# Nanobody Edits Across the Loops Facing a DUF4431 Domain

## The starting design

The target was a DUF4431 domain-containing protein from an Acidobacteriota bacterium; the binder was a nanobody of 117 residues. Nanobodies meet their targets mainly through three loops, CDR1, CDR2 and CDR3, carried on a framework. Residues are numbered sequentially along each chain.

Target sequence: MSMKTHARLFMLILFLFALTAEASAQENCLSYDTDGVQLTGTVSKKTFPGPPNYESIRRGDKPETYWILHLTKPICTAASGDNDAEKNVTDLQLILTEKQFALYRNFIGKRARVTGKLLHAITGHHHTPVLMEVTGIT

Starting binder sequence: QVQLQESGGGLVQAGGSLRLSCKASGIISGILAMTWYRQAPGKERELVALIRRSGKTETVDSVKGRFTISRDNVQNTVYLEMNNLKPEDTAVYYCNALVREILKDYWGQGTQVTVSS

Predicted complex (target, then binder):
């Protein structure tokens, strides 16, 4: 094989690697505010300091308990308006209605598929950077 | 580190108006949102209004049309304009800032608003 053949094959291989690397680096990160996102993981309860100071339960703040989905596989999110892109998201606080807490109580400690809409943290009640507003758990 | 200082509270008759101010200082570049909360005696602290980095605002239904949140980016100050005040608006009003990097809330010390009938 001539030097010209190796150089052109190397350039083609580099171009193909660049294309595949760029395609691999262009992960299909999830969008905020999109219905029907499905994520799989283990559901647990976690307690955080709440009112009045959101600092320390031991010093008198009221405990607030939320459900956390611990993902089997990390995700990323794409930036959208005020919602920052997030990489390597492994845990999501779940936002549920009172009815949903009662309906899905049996999933605590179990593997589940959670369906819903992603949102970014904006208040002190949001304890993970990315949250999921739940429409269903199976 | 973020420091928040509220001002503008006081005693006002029903139907009156007040403007609360919350000046933010310190490392403020990471603030995702600034929020007004209030706490009436014997009640839980509740969200009243928030303003995002973009300037988008949200207010709770109980004060919609009466309260307006706004921001002055030069002064790093968030305002709560409260109109047509009612006795049930009597509370300590707290400014809050949520900081992205640590997902930590910073609170002011609160300012008392008292609405007499």
């Amino acid at each position: 094989m001539s030097m010209k053949t190796h150089a052109r094959l190397f350039m083609l291989i580099l171009f193909l690697f660049a294309l595949t690397a760029e395609a691999s680096a262009q992960e299909n990160c999830l969008s905020y505010d999109t219905d029907g996102v499905q994520l799989t993981g283990t559901v647990s309860k976690k307690t955080f300091p709440g009112p009045p100071n959101y600092e320390s339960i031991r010093r008198g703040d009221k405990p607030e308990t939320y459900w956390i989905l611990h993902l089997t596989k990390p995700i990323c999110t794409a930036a959208s308006g005020d919602n920052d892109a997030e990489k390597n998201v492994t845990d999501l606080q779940l936002i549920l209605t009172e009815k949903q807490f009662a309906l899905y109580r049996n999933f605590i400690g179990k593997r589940a598929r959670v369906t819903g809409k992603l949102l970014h943290a904006i208040t002190g009640h949001h304890h993970t950077p990315v949250l999921m507003e739940v429409t269903g758990i199976t | 580190q973020v420091q928040l200082q509220e001002s503008g509270g006081g005693l006002v008759q029903a139907g009156g108006s007040l403007r609360l101010s919350c000046k933010a200082s310190g490392i403020i570049s990471g603030i995702l949102a600034m929020t007004w909360y209030r706490q009436a005696p014997g009640k839980e602290r509740e969200l009243v209004a928030l303003i995002r980095r973009s300037g988008k605002t949200e207010t709770v239904d109980s004060v919609k049309g009466r309260f307006t949140i706004s921001r002055d980016n030069v002064q790093n100050t968030v305002y709560l304009e409260m109109n047509n005040l009612k006795p049930e608006d009597t509370a300590v009003y707290y400014c809050n800032a949520l900081v992205r990097e640590i997902l930590k809330d910073y609170w002011g010390q609160g300012t008392q608003v008292t609405v007499s009938s």

All structures here were modelled, and every change in binding was a prediction, not a measurement. The models did not settle on a reliable placement for the starting design, so its contacts could not be read. Each step edited the parent, meaning the best design up to that point.

## CDR2 and CDR1

Step 1 was R53->D, in CDR2. With the parent's placement unresolved, nothing could be said of what R53 touched. With the edit made, binding to the target was predicted to be poorer. The variant's placement was also unresolved. The edit reversed a charge, which would have cost any attraction between R53 and acidic target residues, though no contact was available to confirm this.

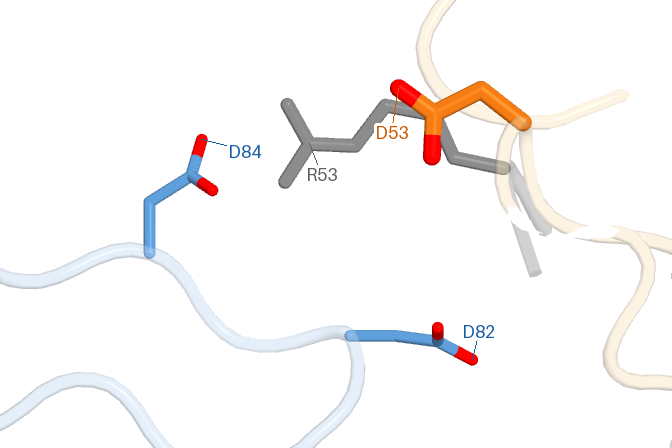
Close-up of R53->D with target residues D82 and D84; the old side chain is gray, the new one orange and the target blue. Dashes in these pictures mark polar contacts in a single prediction; the text follows the consensus of the predictions, so the two can differ.

Step 2 was A33->P, in CDR1, where the contacts of A33 were equally unknown. Regarding the target, the A33P variant was predicted to be a worse binder than the parent. No dependable placement emerged. Proline restricts the backbone, and that may have disturbed the loop.

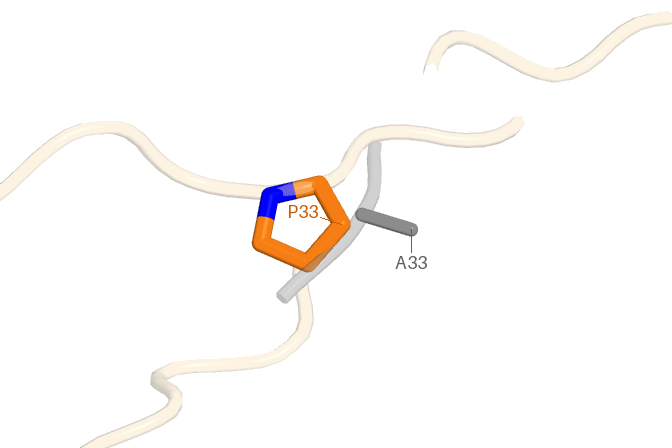
Close-up of A33->P, with the old binder laid onto the new pose; no target residue is close enough to be drawn.

Step 3 was L32->F, also in CDR1, again with no readable contacts for the old residue. Once the edit was made, the binder was expected to grip the target more loosely than the parent did. The pose remained uncertain. Both side chains are greasy, so the larger size of phenylalanine is the likelier problem.

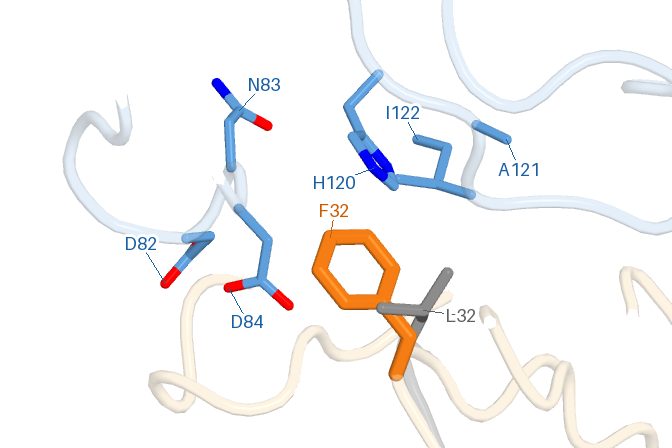
Close-up of L32->F with target residues D82, N83, D84, H120, A121 and I122.

Step 4 returned to CDR2 with R53->Y, the contacts of R53 still being unknown. Binding was predicted to be poorer than the parent's. The model again gave no trustworthy placement. Tyrosine is uncharged, so the loss of arginine's positive charge is a possible reason.

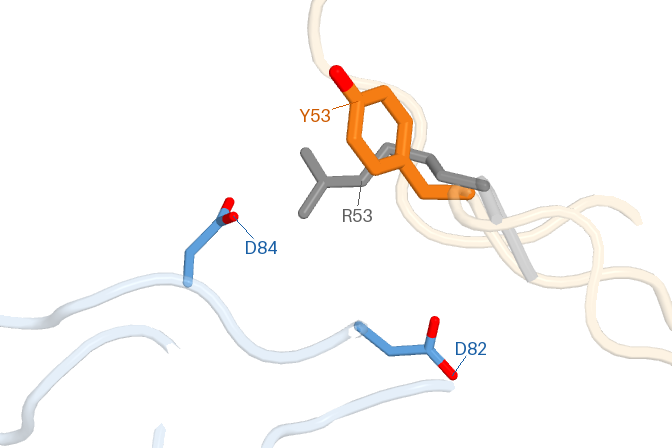
Close-up of R53->Y with target residues D82 and D84.

## CDR3 and its neighbor CDR2

Step 5 was L98->R, in CDR3. What L98 touched in the parent could not be determined. Regarding the target, the L98R variant was predicted to be a better binder than the parent, and it became the new parent. A clear placement now appeared: the side chain of R98 H-bonded to the backbone of target T123 and H126 and packed against T123. Leucine cannot form such side-chain H-bonds, which probably explains much of the gain.

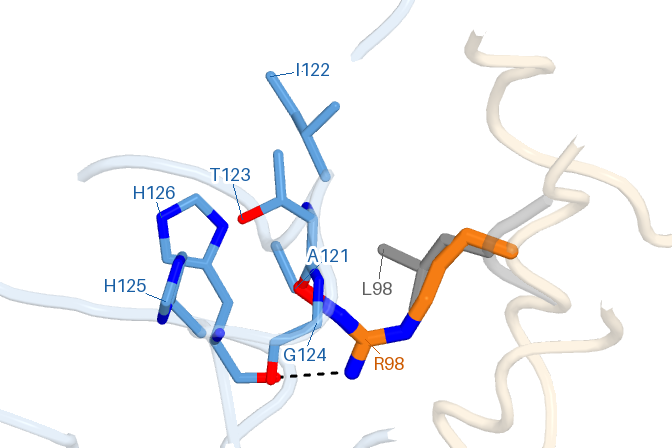
Close-up of L98->R with target residues A121, I122, T123, G124, H125 and H126.

Step 6 was R52->M, in CDR2. In the parent, R52 packed against target D82 and I122. With methionine there, the binder was expected to hold the target more loosely than the parent did, and the parent was kept. The clear placement was lost. Methionine can still pack but carries no charge, so it probably suited acidic D82 less well.

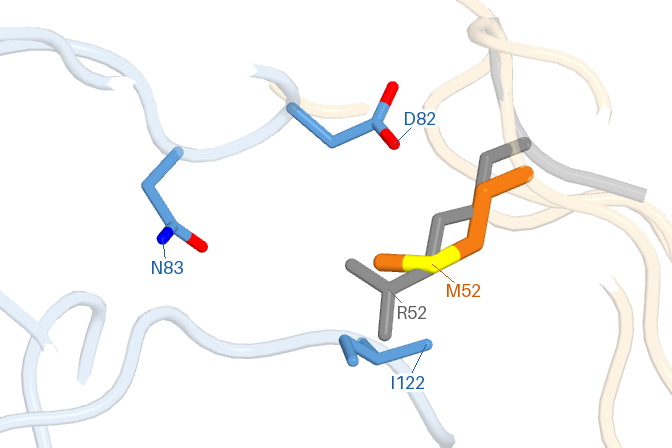
Close-up of R52->M with target residues D82, N83 and I122.

Step 7 was K56->S, at another CDR2 position, where K56 made only marginal contact with target D82. If this edit was made, binding was predicted to be far poorer, and the parent stood. The placement was lost again. Serine is shorter and uncharged, but so slight a contact does not account for so large a drop.

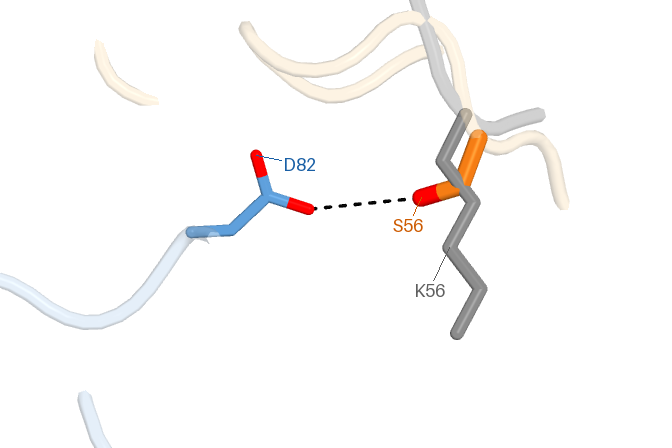
Close-up of K56->S with target residue D82.

## CDR1 and the far side of CDR3

Step 8 was I28->T, in CDR1. I28 had no lasting contact with the target. The I28T variant was predicted to be a better binder than the parent and replaced it. T28 made no lasting contact either, but L32, in the same loop, now packed against target A121. The benefit was therefore probably indirect, and the contacts do not show how it arose.

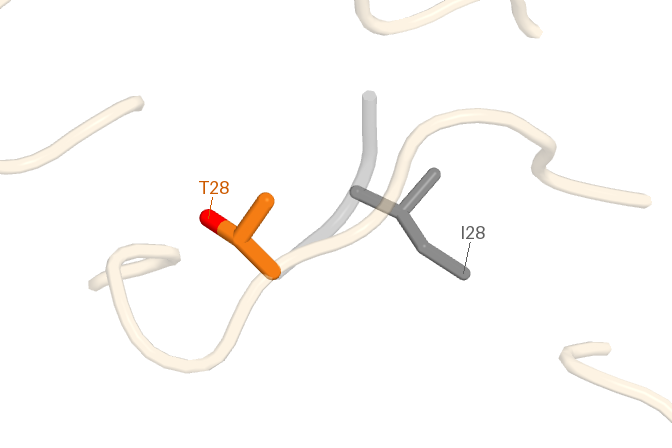
Close-up of I28->T; no target residue is close enough to be drawn.

Step 9 was L103->F, in CDR3. L103 packed against target H127, T128 and P129. Once the edit was made, the binder was expected to grip the target much more loosely than the parent did, so it was not carried forward. F103 packed against A121 and P129 instead. Elsewhere, L32 lost its packing on A121, R45 its H-bond to N53, and R100 its H-bond to the backbone of A85. The bulkier ring probably did not fit without disturbing its surroundings.

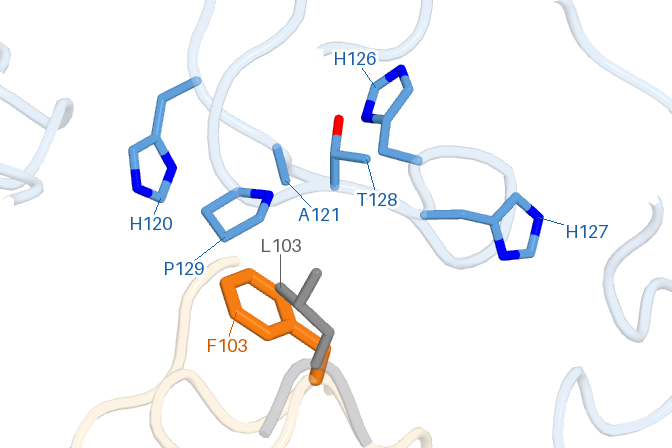
Close-up of L103->F with target residues H120, A121, H126, H127, T128 and P129.

Step 10 was K104->R, next along CDR3, where K104 only just reached target E55. Binding was predicted to be poorer with arginine, and the parent was retained. R104 had no lasting contact with the target. Both residues are positively charged, so loss of charge cannot be the reason, and the contacts offer no clear alternative.

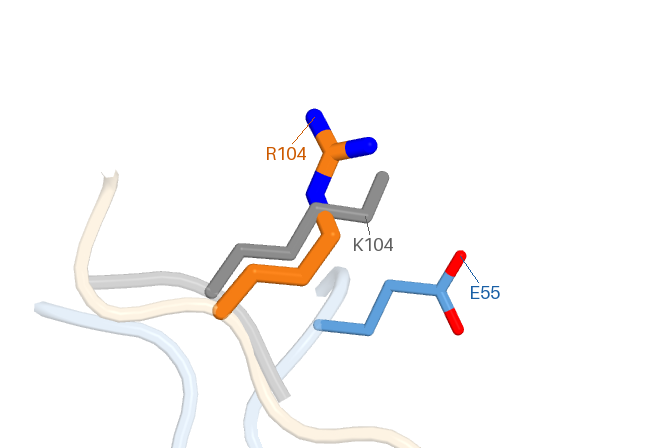
Close-up of K104->R with target residue E55.

## CDR2 and the base of CDR3

Step 11 was R53->Y once more, now on a parent whose contacts could be read. The side chain of R53 H-bonded to the backbone of target D82 and formed a salt bridge with target D84. Regarding the target, the R53Y variant was predicted to be a far worse binder than the parent, which remained in place. No reliable placement survived. Tyrosine cannot form a salt bridge, a likely part of the loss.

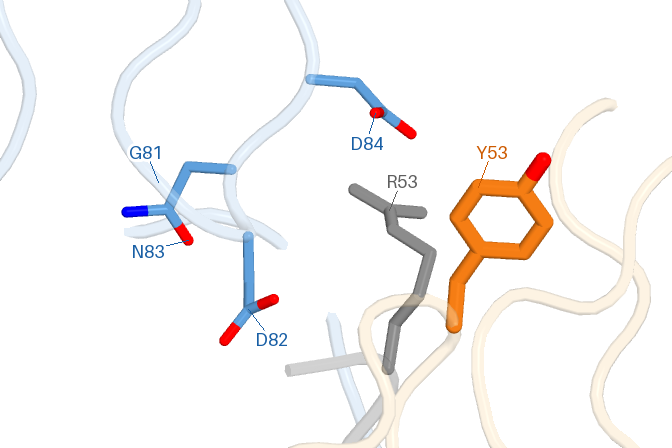
Close-up of R53->Y with target residues G81, D82, N83 and D84.

Step 12 was R98->K, in CDR3. R98 H-bonded through its side chain to the backbone of target T123 and H126, and packed against T123 and G124. With lysine, the binder was expected to hold the target less tightly than the parent did, and the edit was dropped. K98 kept both H-bonds and packed against A121, I122, T123 and H126. Nearby, A33 now packed against I122, L47 against T123, and Y37 H-bonded to the backbone of G124. In exchange, L32 lost A121, R45 lost its H-bond to N53, and R52 lost its salt bridge with D82. Positive charge alone was evidently not enough; the lost polar contacts elsewhere may have outweighed the new ones.

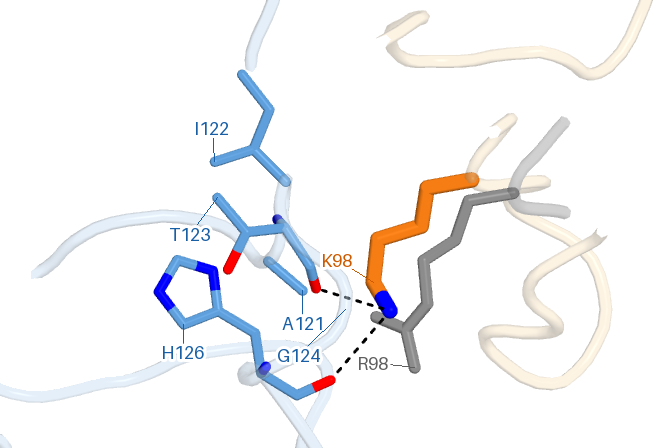
Close-up of R98->K with target residues A121, I122, T123, G124 and H126.

Step 13 was S54->N, in CDR2. Both the backbone and the side chain of S54 H-bonded to target D82. If asparagine was placed there, binding was predicted to be far poorer, and the parent held. The placement became unreliable. Asparagine is also polar, so its greater size is the more plausible fault.

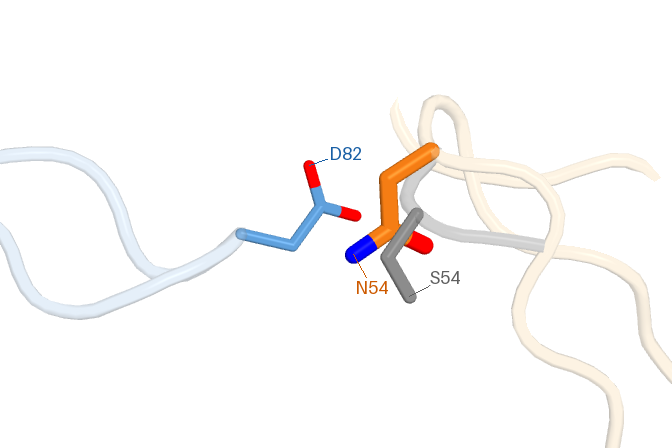
Close-up of S54->N with target residue D82.

Step 14 was L50->T, at the start of CDR2, where L50 grazed target I122 and T123. The L50T variant was predicted to be a far worse binder than the parent, which was kept. The model lost its clear placement. Threonine is smaller and less greasy, which may have suited I122 less, but the original contact was too light to explain the scale of the loss.

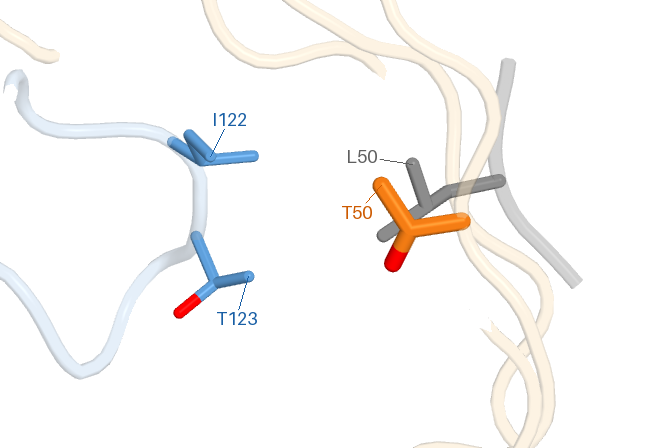
Close-up of L50->T with target residues I122 and T123.

Step 15 was R98->P, in CDR3, replacing the same arginine with its H-bonds to the T123 and H126 backbone. Once this was done, the binder was expected to grip the target far more loosely than the parent did, and the edit was set aside. No dependable placement remained. Proline has no side-chain group able to make those H-bonds, a likely reason for the fall.

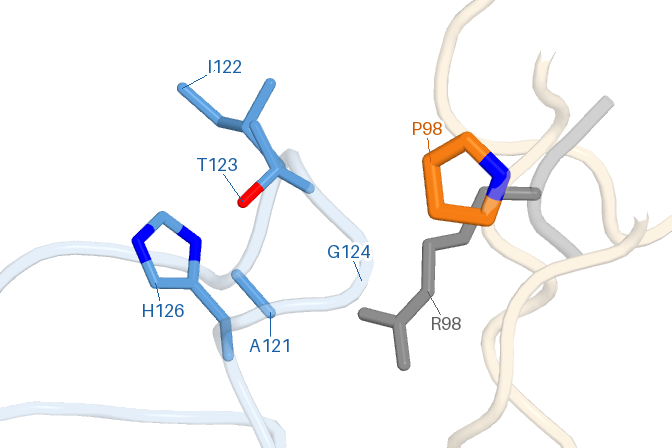
Close-up of R98->P with target residues A121, I122, T123, G124 and H126.

## The CDR3 tip and CDR2

Step 16 was I102->G, in CDR3, next to L103. I102 made no lasting contact with the target. Binding was predicted to be far better with glycine, and the variant became the new parent. G102 made no lasting contact either, so the contacts do not explain the gain. Glycine allows the backbone more freedom, and perhaps the loop settled into a more favorable shape.

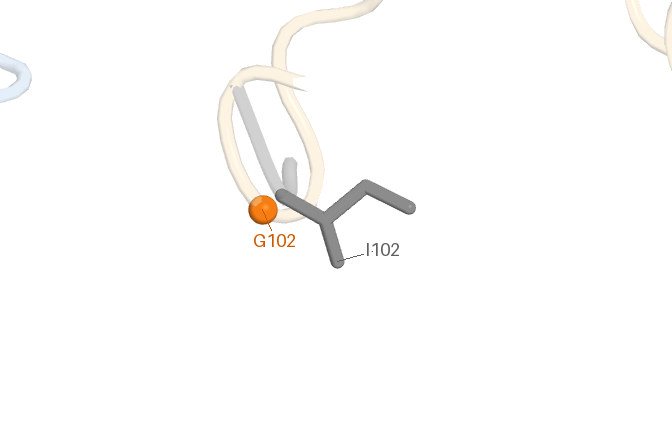
Close-up of I102->G; no target residue is close enough to be drawn.

Step 17 was R52->W, in CDR2. R52 packed against target D82 and I122, formed a salt bridge with D82 and H-bonded to N83. Regarding the target, the R52W variant was predicted to be a worse binder than the parent, which was retained. W52 still packed against D82 and I122, but the salt bridge and the H-bond were gone. A33 gained packing on I122, while L32 lost its packing on A121. The missing charge is the likeliest reason.

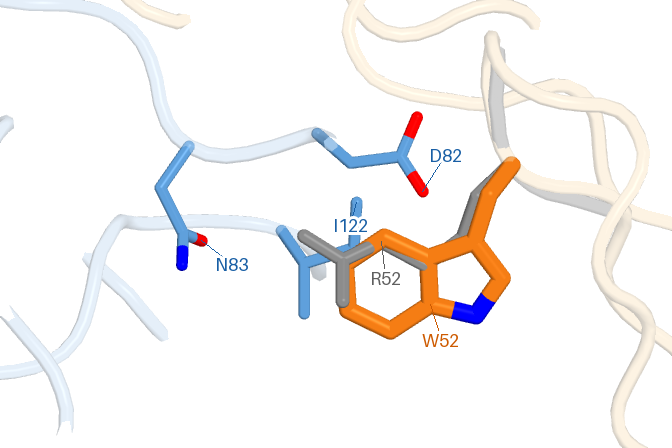
Close-up of R52->W with target residues D82, N83 and I122.

Step 18 was R53->T, beside it in CDR2, where R53 held the D82 backbone and the acidic side chain of D84. With threonine, the binder was expected to grip the target more loosely than the parent did, and the edit was not kept. T53 made only a faint contact with D82. L32 also lost A121, and R100 lost its H-bond to the A85 backbone and its salt bridge with E86. Threonine is short and uncharged, so it probably could not replace arginine's hold.

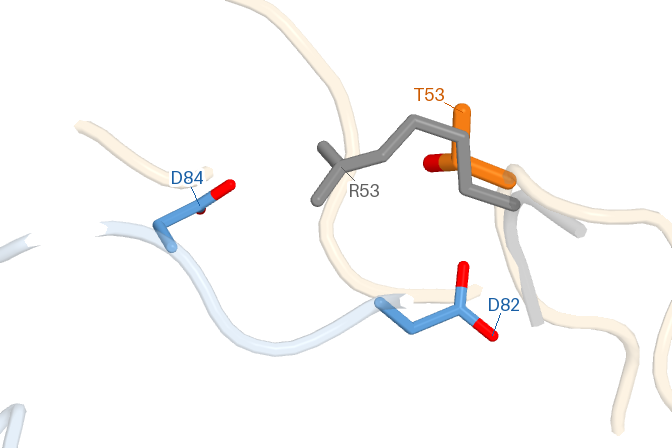
Close-up of R53->T with target residues D82 and D84.

## The resulting interface

The best design overall was the step 16 variant, carrying L98->R, I28->T and I102->G. It was predicted to bind far better than the starting design, with a clearly resolved interface.

Final binder sequence: QVQLQESGGGLVQAGGSLRLSCKASGITSGILAMTWYRQAPGKERELVALIRRSGKTETVDSVKGRFTISRDNVQNTVYLEMNNLKPEDTAVYYCNARVREGLKDYWGQGTQVTVSS

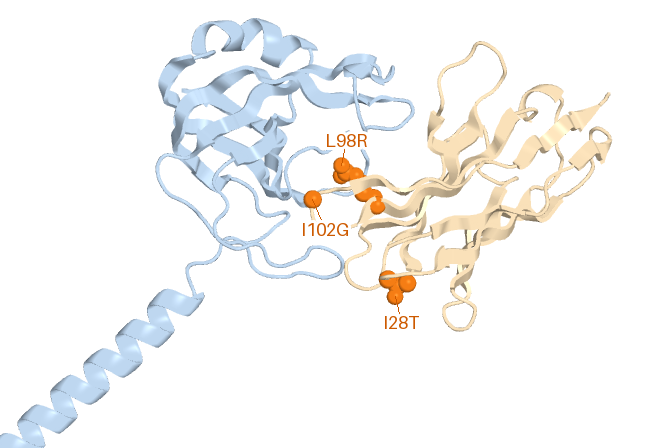
The whole final complex, with the target pale blue, the binder pale orange and the side chains that differ from the start shown as orange spheres.

## What this target wants from a binder

The predictions favor positive charge against the target's acidic stretch, D82 to E86. R52 and R53 serve it from CDR2, and no replacement tried at either position was favored. R100 reaches D84, A85 and E86 from CDR3, but was never edited. Position 54 favors a small polar residue: serine was preferred to asparagine.

Along T123 to H126, position 98 favors arginine over leucine, lysine and proline. Greasy residues of moderate size suit positions 32 and 103, where phenylalanine was disfavored. Leucine was also preferred to threonine at position 50, and lysine to the one alternative tried at both 56 and 104, for reasons the contacts leave unclear.

The framework contributes too, although none of these residues was tested: E44 pairs with target K62, R45 meets P52 and N53, and W107 meets N53 and Y54. Positions 28 and 102 show that residues without lasting contacts can still matter, with threonine and glycine favored there. The edits to avoid are those that remove arginine's charge at 52 or 53, add bulk at 32, 54 or 103, or place proline at 33 or 98.